Mutating a nanobody against a Caulobacter HPt domain protein

The target is an HPt domain-containing protein from an unclassified Caulobacter.

Target sequence: MSVDDCSTWGRLTSLPSRSIRHCWLRTFAPRLRAAMVNDPLAPLRARFTQRCVDDIATLRSLLNQDEVVRREPLRLLVHGLSGIAGSFGHASLSALAGDMDYALTQDQLVSDEKLSELVTALERIISEALGSEEP

Starting nanobody, numbered sequentially like the target: EVQLQESGGGLVQAGGSLRLSCAASGSTFGIVLMGWYRQAPGKQREVVAVIFSSGRIHYVDSVKGRFTISRDNAKNTVYLQMNSLKPEDTAVYYCNVYLGDGGSYNEWGKGTLVTVSS

Modelled complex:
Amino acid sequence: MSVDDCSTWGRLTSLPSRSIRHCWLRTFAPRLRAAMVNDPLAPLRARFTQRCVDDIATLRSLLNQDEVVRREPLRLLVHGLSGIAGSFGHASLSALAGDMDYALTQDQLVSDEKLSELVTALERIISEALGSEEP
Amino acid sequence: EVQLQESGGGLVQAGGSLRLSCAASGSTFGIVLMGWYRQAPGKQREVVAVIFSSGRIHYVDSVKGRFTISRDNAKNTVYLQMNSLKPEDTAVYYCNVYLGDGGSYNEWGKGTLVTVSS
Repeated sequence: MSVDDCSTWGRLTSLPSRSIRHCWLRTFAPRLRAAMVNDPLAPLRARFTQRCVDDIATLRSLLNQDEVVRREPLRLLVHGLSGIAGSFGHASLSALAGDMDYALTQDQLVSDEKLSELVTALERIISEALGSEEP
Repeated sequence: EVQLQESGGGLVQAGGSLRLSCAASGSTFGIVLMGWYRQAPGKQREVVAVIFSSGRIHYVDSVKGRFTISRDNAKNTVYLQMNSLKPEDTAVYYCNVYLGDGGSYNEWGKGTLVTVSS
């Protein structure tokens, strides 16, 4: 960050004595600003979408592991997902993740079929988010 | 640190066909989905089609039945077969990937221009 107010600034750097984030949003990130004006929750939904992508990658790795070995990393994933999904209004995903979290807390194993069901649910949410359909 | 290279764009008459390709190289084993987006002059970038590493596919309604997305898993390459092209399909088409674990951002290609003349 070399020059940091909303007026034109060159290679001569002023000290960042104010919030450069506000000026940056107005000057250098108009797409982020436009998204916030039209839908102020869009940045949060984008982060949730990336979380779903990250979770798919993790779940696919866990599908290659023994059911006993994968219990703790799976429990951590579904525990967090259950809470976050509910906050974004994805009650079915939250319930699915929560049921898996509960089963793992009770020292039960979760089948490959159940993990695949969770992956499918995440893919559907990502598809909806990437299409022009807003939740 | 994924590099994307699109190809296959060009000028085609309405009703014609084109096939776009996008090859991903670099740290590709974390790719969860690949897809195509497009941006027409004066419009926002929109999704056209995505394919998950699982094989699950999604299309925007305006291209269903005309466009087909596919992938070559061995080459980390995604294709978009575009048939029955219309002038409103004229746009710059961008390839995009989403990476899991350590990939906080999707990666974009440079784009390939598709022009459909009437």

All structures and binding effects described here are computed predictions, not measurements.

The first step makes S53G, S54F and R56K in the nanobody's CDR2. S53 hydrogen-bonds to target R60, S54 hydrogen-bonds to target E123, and R56 lies against E123, near the like charge of target R124. Predicted binding is sharply reduced, with no reliable placement of the binder. Glycine and phenylalanine cannot make the serines' side-chain hydrogen bonds, which may explain the loss.

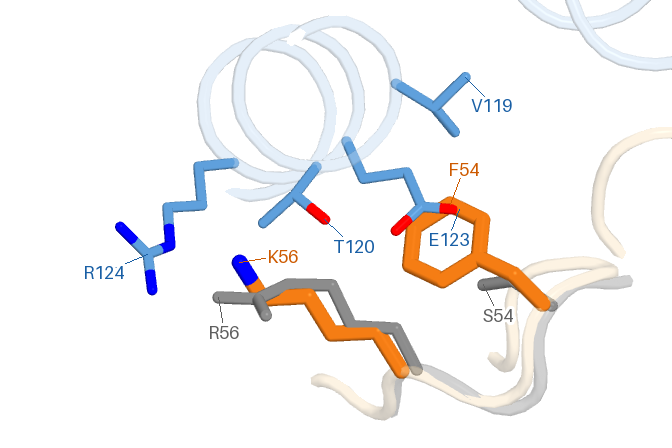
R56K and S54F on the earlier pose near target V119, T120, E123 and R124, with old side chains gray, new ones orange and target residues blue. Each close-up shows one of several predicted models, with close polar atoms joined by dashes; the text goes by what most predictions agree on, which may be fewer bonds.

Step 2 returns to the starting design with Y98F, L99F and D101G in CDR3. Y98 rests on target V53 and L130, the L99 backbone hydrogen-bonds to target Q50, and D101 grazes target D54. The set is predicted to destabilize the complex and is dropped. The binder shifts: F98 moves to target T27 and F28, F99 only brushes V53, and the G101 backbone bonds to D54. Leaving the V53 and L130 surface probably costs more than the new contacts repay.

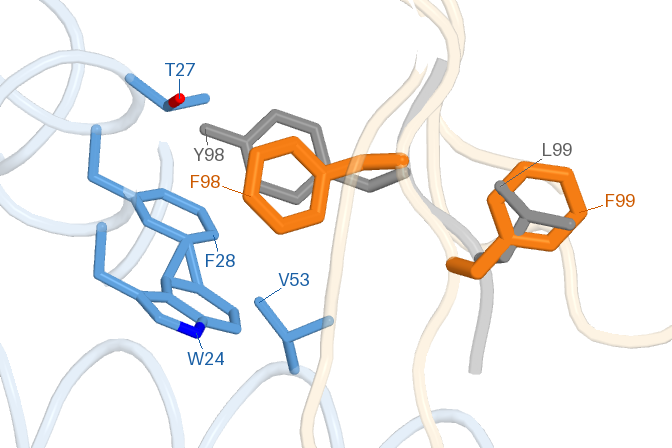
Y98F and L99F in the new pose, with target W24, T27, F28 and V53.

Step 3 combines S53Y with G100N and Y105M in CDR3. S53 bonds to target R60, G100 skims target V53, D54 and A57, and Y105 has no lasting contact. Predicted binding is reduced, so the starting design stays. Y53 leans on R60 without the hydrogen bond, N100 meets D54 and A57, and M105 remains free. The larger residues may push the binder aside, since it gains contacts elsewhere but loses those with target S127, L130 and G131 made by binder H58, Y98 and V47.

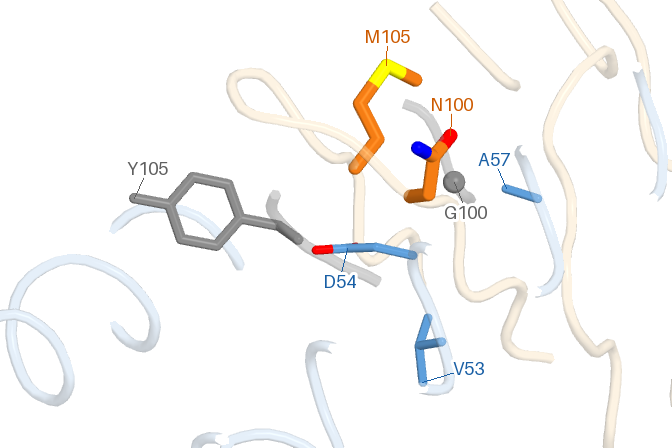
G100N and Y105M in the new pose, with target V53, D54 and A57.

Step 4 makes H58F in CDR2 and N106R in CDR3. H58 sits against target S127, while N106 has no regular partner. Predicted binding is improved, and this becomes the best design so far. In an adjusted pose, F58 covers both S127 and target G131, which binder V47 releases, and R106 just reaches target L130. A nonpolar ring plausibly suits the flat patch that a glycine leaves on a helix, though either mutation could contribute.

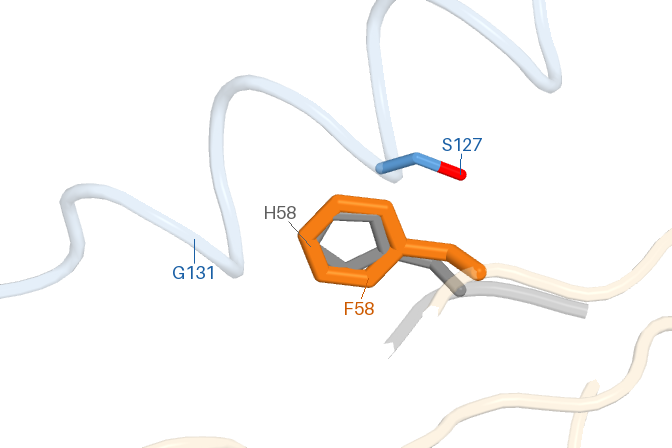
H58F beside target S127 and G131.

Step 5 adds R56T, D101E and R106Y. R56 lies along target E123 and R124, D101 grazes target D54, and R106 grazes target L130. These mutations are predicted to destabilize the complex severely, leaving no dependable pose, and are discarded. Threonine may be too short to cover E123, and glutamate could bring its negative charge closer to D54.

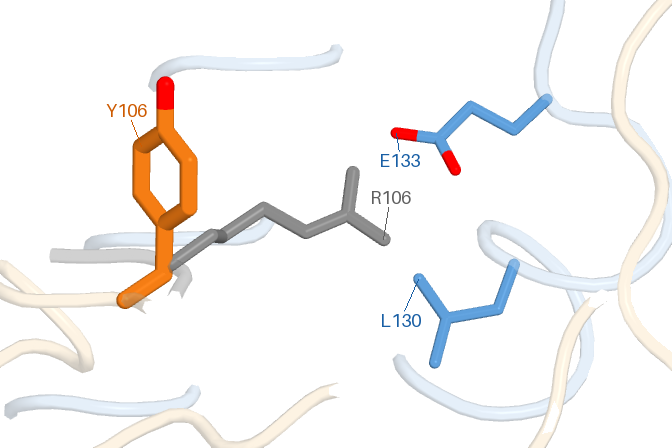
R106Y on the earlier pose, near target L130 and E133.

Step 6 pairs S53D with Y98W. Binder S53 hydrogen-bonds to target R60, and Y98 spans target V53 and L130. Predicted binding is greatly reduced, and the step 4 design stands. No convincing complex forms. An acid near R60 and a larger ring on a hydrophobic patch both seem reasonable, so the contacts do not explain this result.

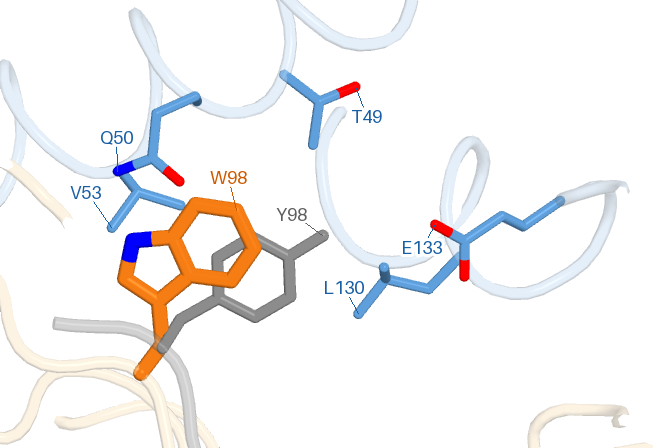
Y98W on the earlier pose, among target T49, Q50, V53, L130 and E133.

Step 7 makes S54R, Y98W and L99I. S54 bonds to target E123, Y98 rests on target V53 and L130, and the L99 backbone bonds to target Q50. The trio is predicted to stabilize the complex and is carried forward. R54 forms a salt bridge with E123, hydrogen-bonds to target T120 and lies on target V119. W98 covers target T49, Q50 and V53, while I99 only brushes V53. As the binder resettles, F58 trades target S127 for L130, and the F29 backbone in CDR1 bonds to target R60. Charge pairing and the broad indole ring probably help, and tryptophan at 98 is evidently acceptable in this company.

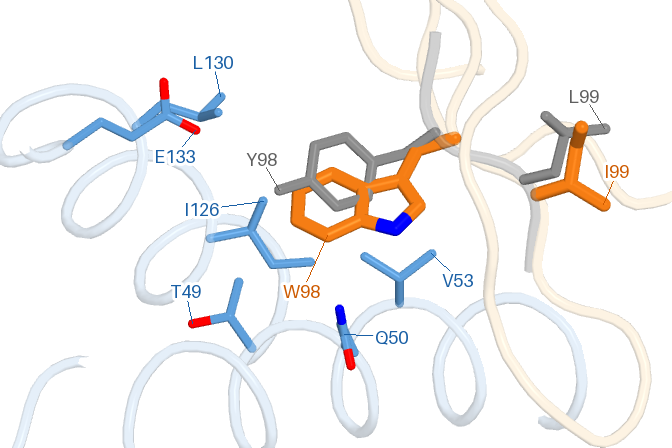
Y98W and L99I with target T49, Q50, V53, I126, L130 and E133.

Step 8 introduces F29D, F52K, F58W and S104T. The F29 backbone bonds to target R60, F52 presses on target E123 and I126, F58 covers target L130 and G131, and S104 bonds to the target Q50 backbone while touching V53. Predicted binding is heavily reduced, with no trustworthy pose, and none is kept. Burying lysine against I126 is a likely cost, and tryptophan may crowd position 58.

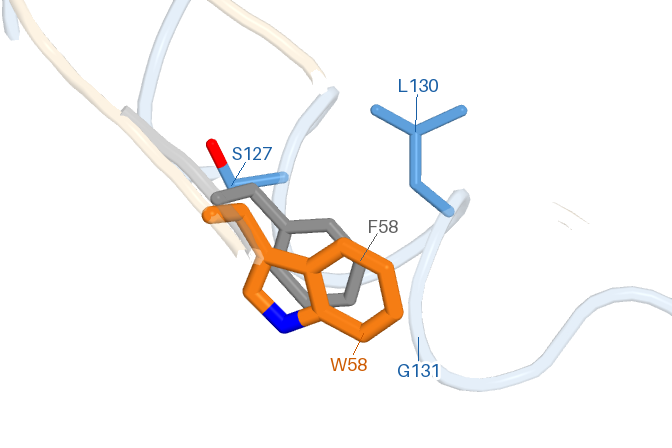
F58W on the earlier pose, beside target S127, L130 and G131.

Step 9 tries F58S and G100E. F58 lies over target L130 and G131, and G100 skims target V53, D54 and A57. The pair is predicted to destabilize the complex strongly and is set aside. The binder finds no clear position, perhaps because serine uncovers the hydrophobic patch while glutamate adds bulk and like charge beside D54.

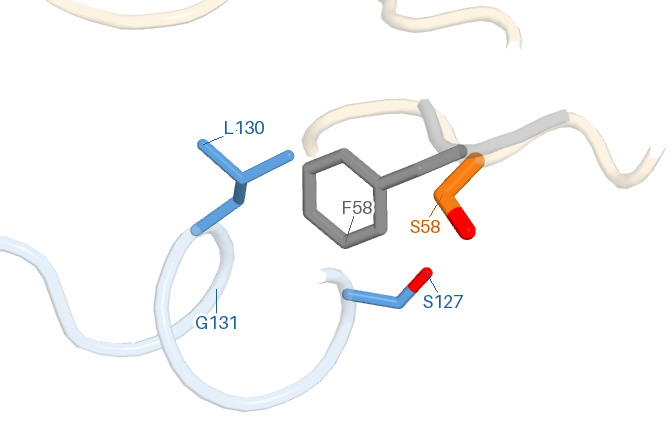
F58S on the earlier pose, beside target S127, L130 and G131.

Step 10 makes I31V in CDR1 and R106K. The I31 backbone bonds to target R60, and R106, in the step 7 design, forms a salt bridge with target E133. Predicted binding is reduced, so both are dropped. Yet V31 and K106 keep those interactions, and the shifted pose even adds contacts with target S127, L130 and Q50. The contacts offer no explanation for the decline.

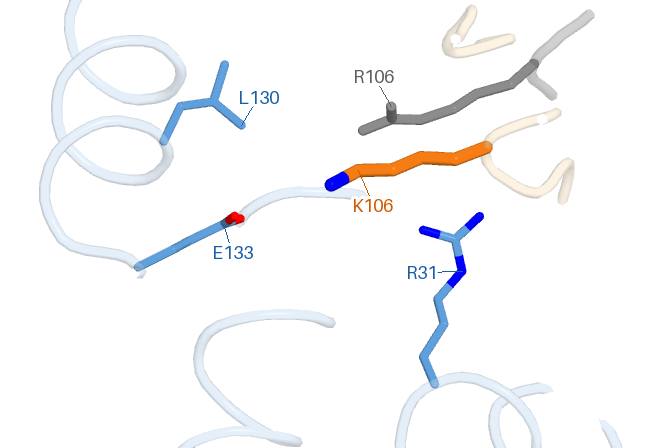
R106K with target R31, L130 and E133.

Step 11 combines R54S, R56G, W98R and R106E. R54 engages target V119, T120 and E123, R56 lines target E123 and R124, W98 covers target T49, Q50 and V53, and R106 pairs with target E133. Predicted binding is drastically reduced, no credible pose remains, and the step 7 design holds. Three arginines facing glutamates disappear, one becoming an acid itself, and the ring on V53 is lost, so several causes are plausible.

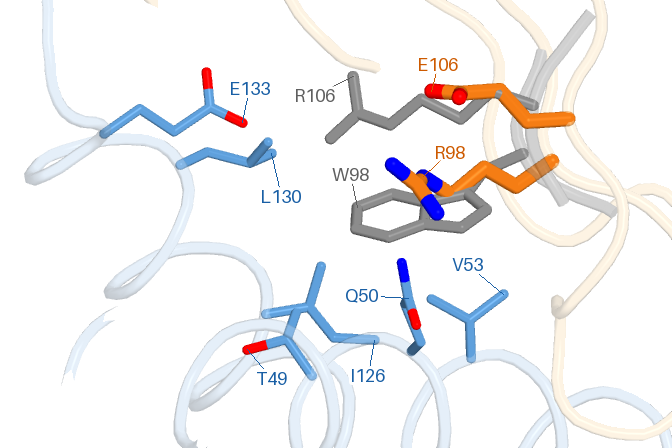
W98R and R106E on the earlier pose, with target T49, Q50, V53, I126, L130 and E133.

Step 12 makes F52K, R54M and I99V. F52 rests on target E123 and I126, R54 pairs with E123 and bonds to target T120, and I99 grazes target V53. The set is predicted to destabilize the complex badly and is not retained. No pose is well defined. Methionine cannot replace arginine's polar bonds, and lysine at 52, as in step 8, may be a poor partner for I126.

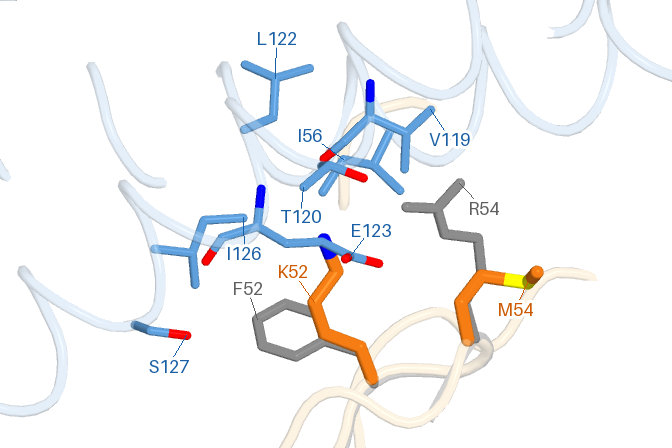
F52K and R54M on the earlier pose, with target I56, V119, T120, L122, E123, I126 and S127.

Step 13 tests F29I and R54Y. F29 reaches target R60 through its backbone, and R54 engages target V119, T120 and E123. Predicted binding is again much reduced, without a reliable pose, and both are discarded. Isoleucine could in principle keep a backbone bond, so suspicion falls on tyrosine, a rigid, uncharged ring where phenylalanine and methionine also accompanied large losses.

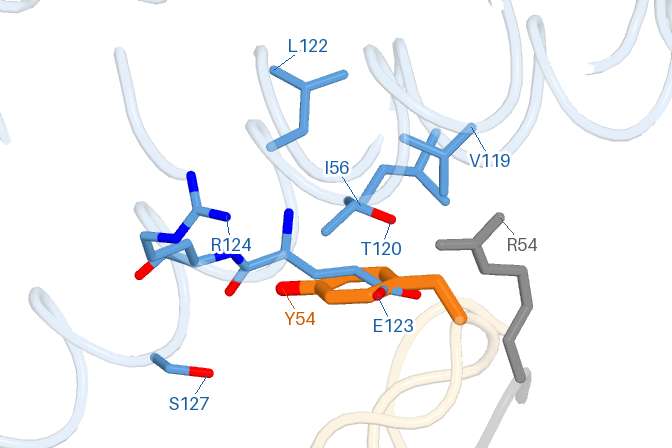
R54Y on the earlier pose, with target I56, V119, T120, L122, E123, R124 and S127.

Step 14 makes G30D in CDR1 and F58L. G30 lightly touches target R60, and F58 covers target L130 and G131. The pair is predicted to destabilize the complex greatly, leaving its arrangement uncertain, and is dropped. Branched leucine may fit the patch less well than a flat ring, or the loop may need glycine's flexibility.

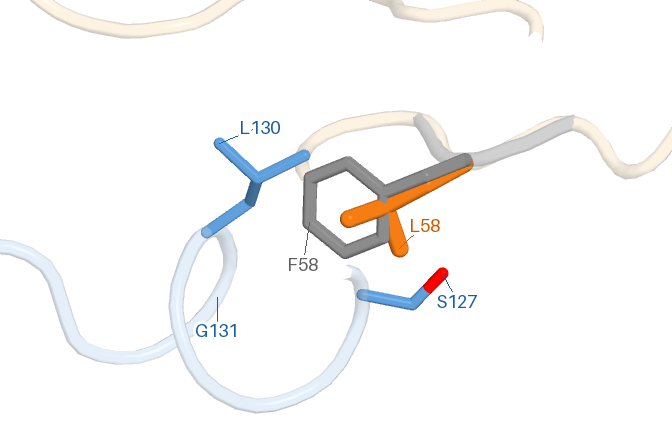
F58L on the earlier pose, beside target S127, L130 and G131.

Step 15 brings F29S, R54S and I99V. The F29 backbone bonds to target R60, R54 contacts target V119, T120 and E123, and I99 grazes target V53. Predicted binding is essentially unchanged, and the step 7 design remains the best so far. In a shifted pose, S29 loses steady contact, V99 still grazes V53, and S54 hydrogen-bonds to E123. This suggests that a polar bond to E123 matters more than arginine's charge or reach.

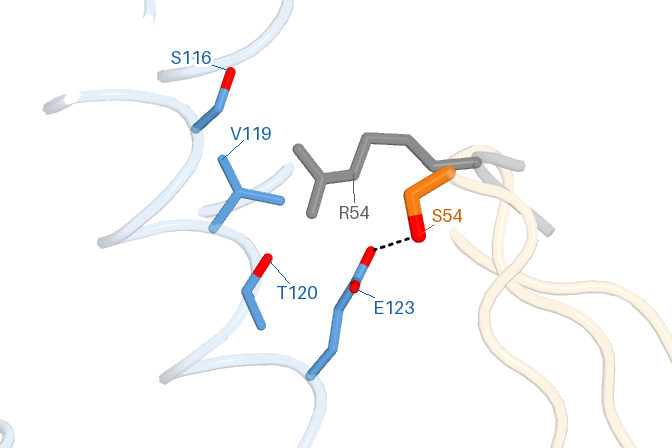
R54S with target S116, V119, T120 and E123.

Step 16 makes F29S, S53D, D101G and, in CDR3, E107L. The F29 backbone and S53 both bond to target R60, the D101 backbone bonds to target D54, and E107 has no lasting contact. Predicted binding is improved, and all four are kept. S29 and G101 preserve the backbone bonds, and L107 stays free. D53 forms a salt bridge with R60, despite the nearby like charge of target E123. That bridge and the removal of an acid beside D54 are likely contributors. However, S53D and D101G appeared in the losses of steps 6 and 2, respectively, so their value probably depends on context.

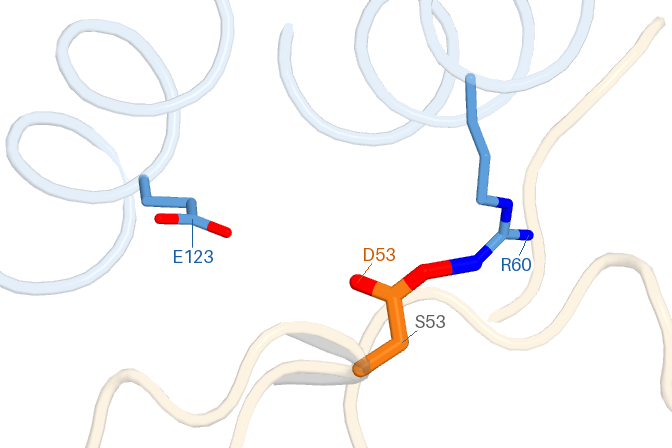
S53D with target R60 and E123.

Step 17 applies F52W, W98G and G101T to the step 16 design. F52 sits on target E123 and I126, W98 covers target T49, Q50 and V53, and the G101 backbone bonds to target D54. The mutations are predicted to destabilize the complex severely and are rejected. No dependable pose emerges. Glycine removes the whole ring at 98, while the larger residues may crowd position 52 and constrain CDR3.

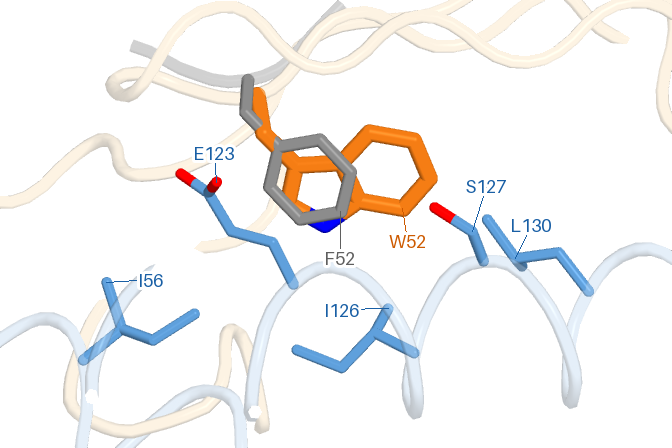
F52W on the earlier pose, with target I56, E123, I126, S127 and L130.

The best design overall comes from step 16. It carries F29S, S53D, S54R, H58F, Y98W, L99I, D101G, N106R and E107L, has a confidently modelled interface, and is predicted to bind far better than the start.

Final sequence: EVQLQESGGGLVQAGGSLRLSCAASGSTSGIVLMGWYRQAPGKQREVVAVIFDRGRIFYVDSVKGRFTISRDNAKNTVYLQMNSLKPEDTAVYYCNVWIGGGGSYRLWGKGTLVTVSS

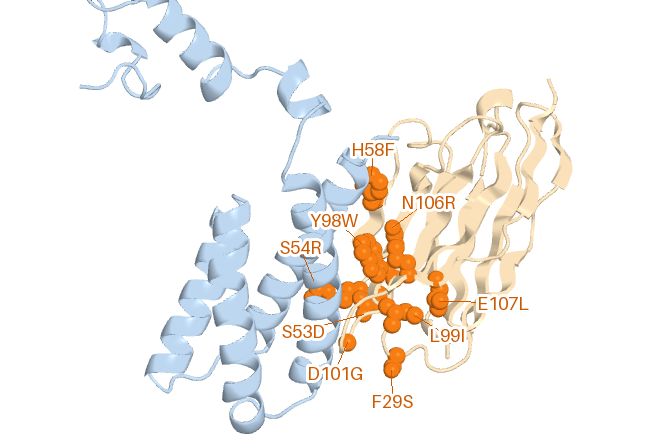
The final complex, with the target pale blue, the binder pale orange and side chains that differ from the start as orange spheres.

Against this largely helical site, the predictions favor nonpolar cover: binder F52 on target I126 and E123, F58 on target L130 and G131, W98 on target T49, Q50 and V53, and V32 on target V53, I56 and A57. Around it they favor polar partners, with arginine or serine at binder 54 for target E123, arginine at 56 alongside it, and aspartate or serine at 53 for target R60. Binder backbone bonds complete the interface, from S29 and I31 to R60 and from G101, G102 and G103 to target D54, while S104 bonds to the target Q50 backbone.

The predictions discourage replacing F52, R56 or F58, removing the ring at binder 98, placing bulky uncharged residues at 54, or adding glutamate near target D54. Every step changes several residues, so these preferences are inferences from combinations.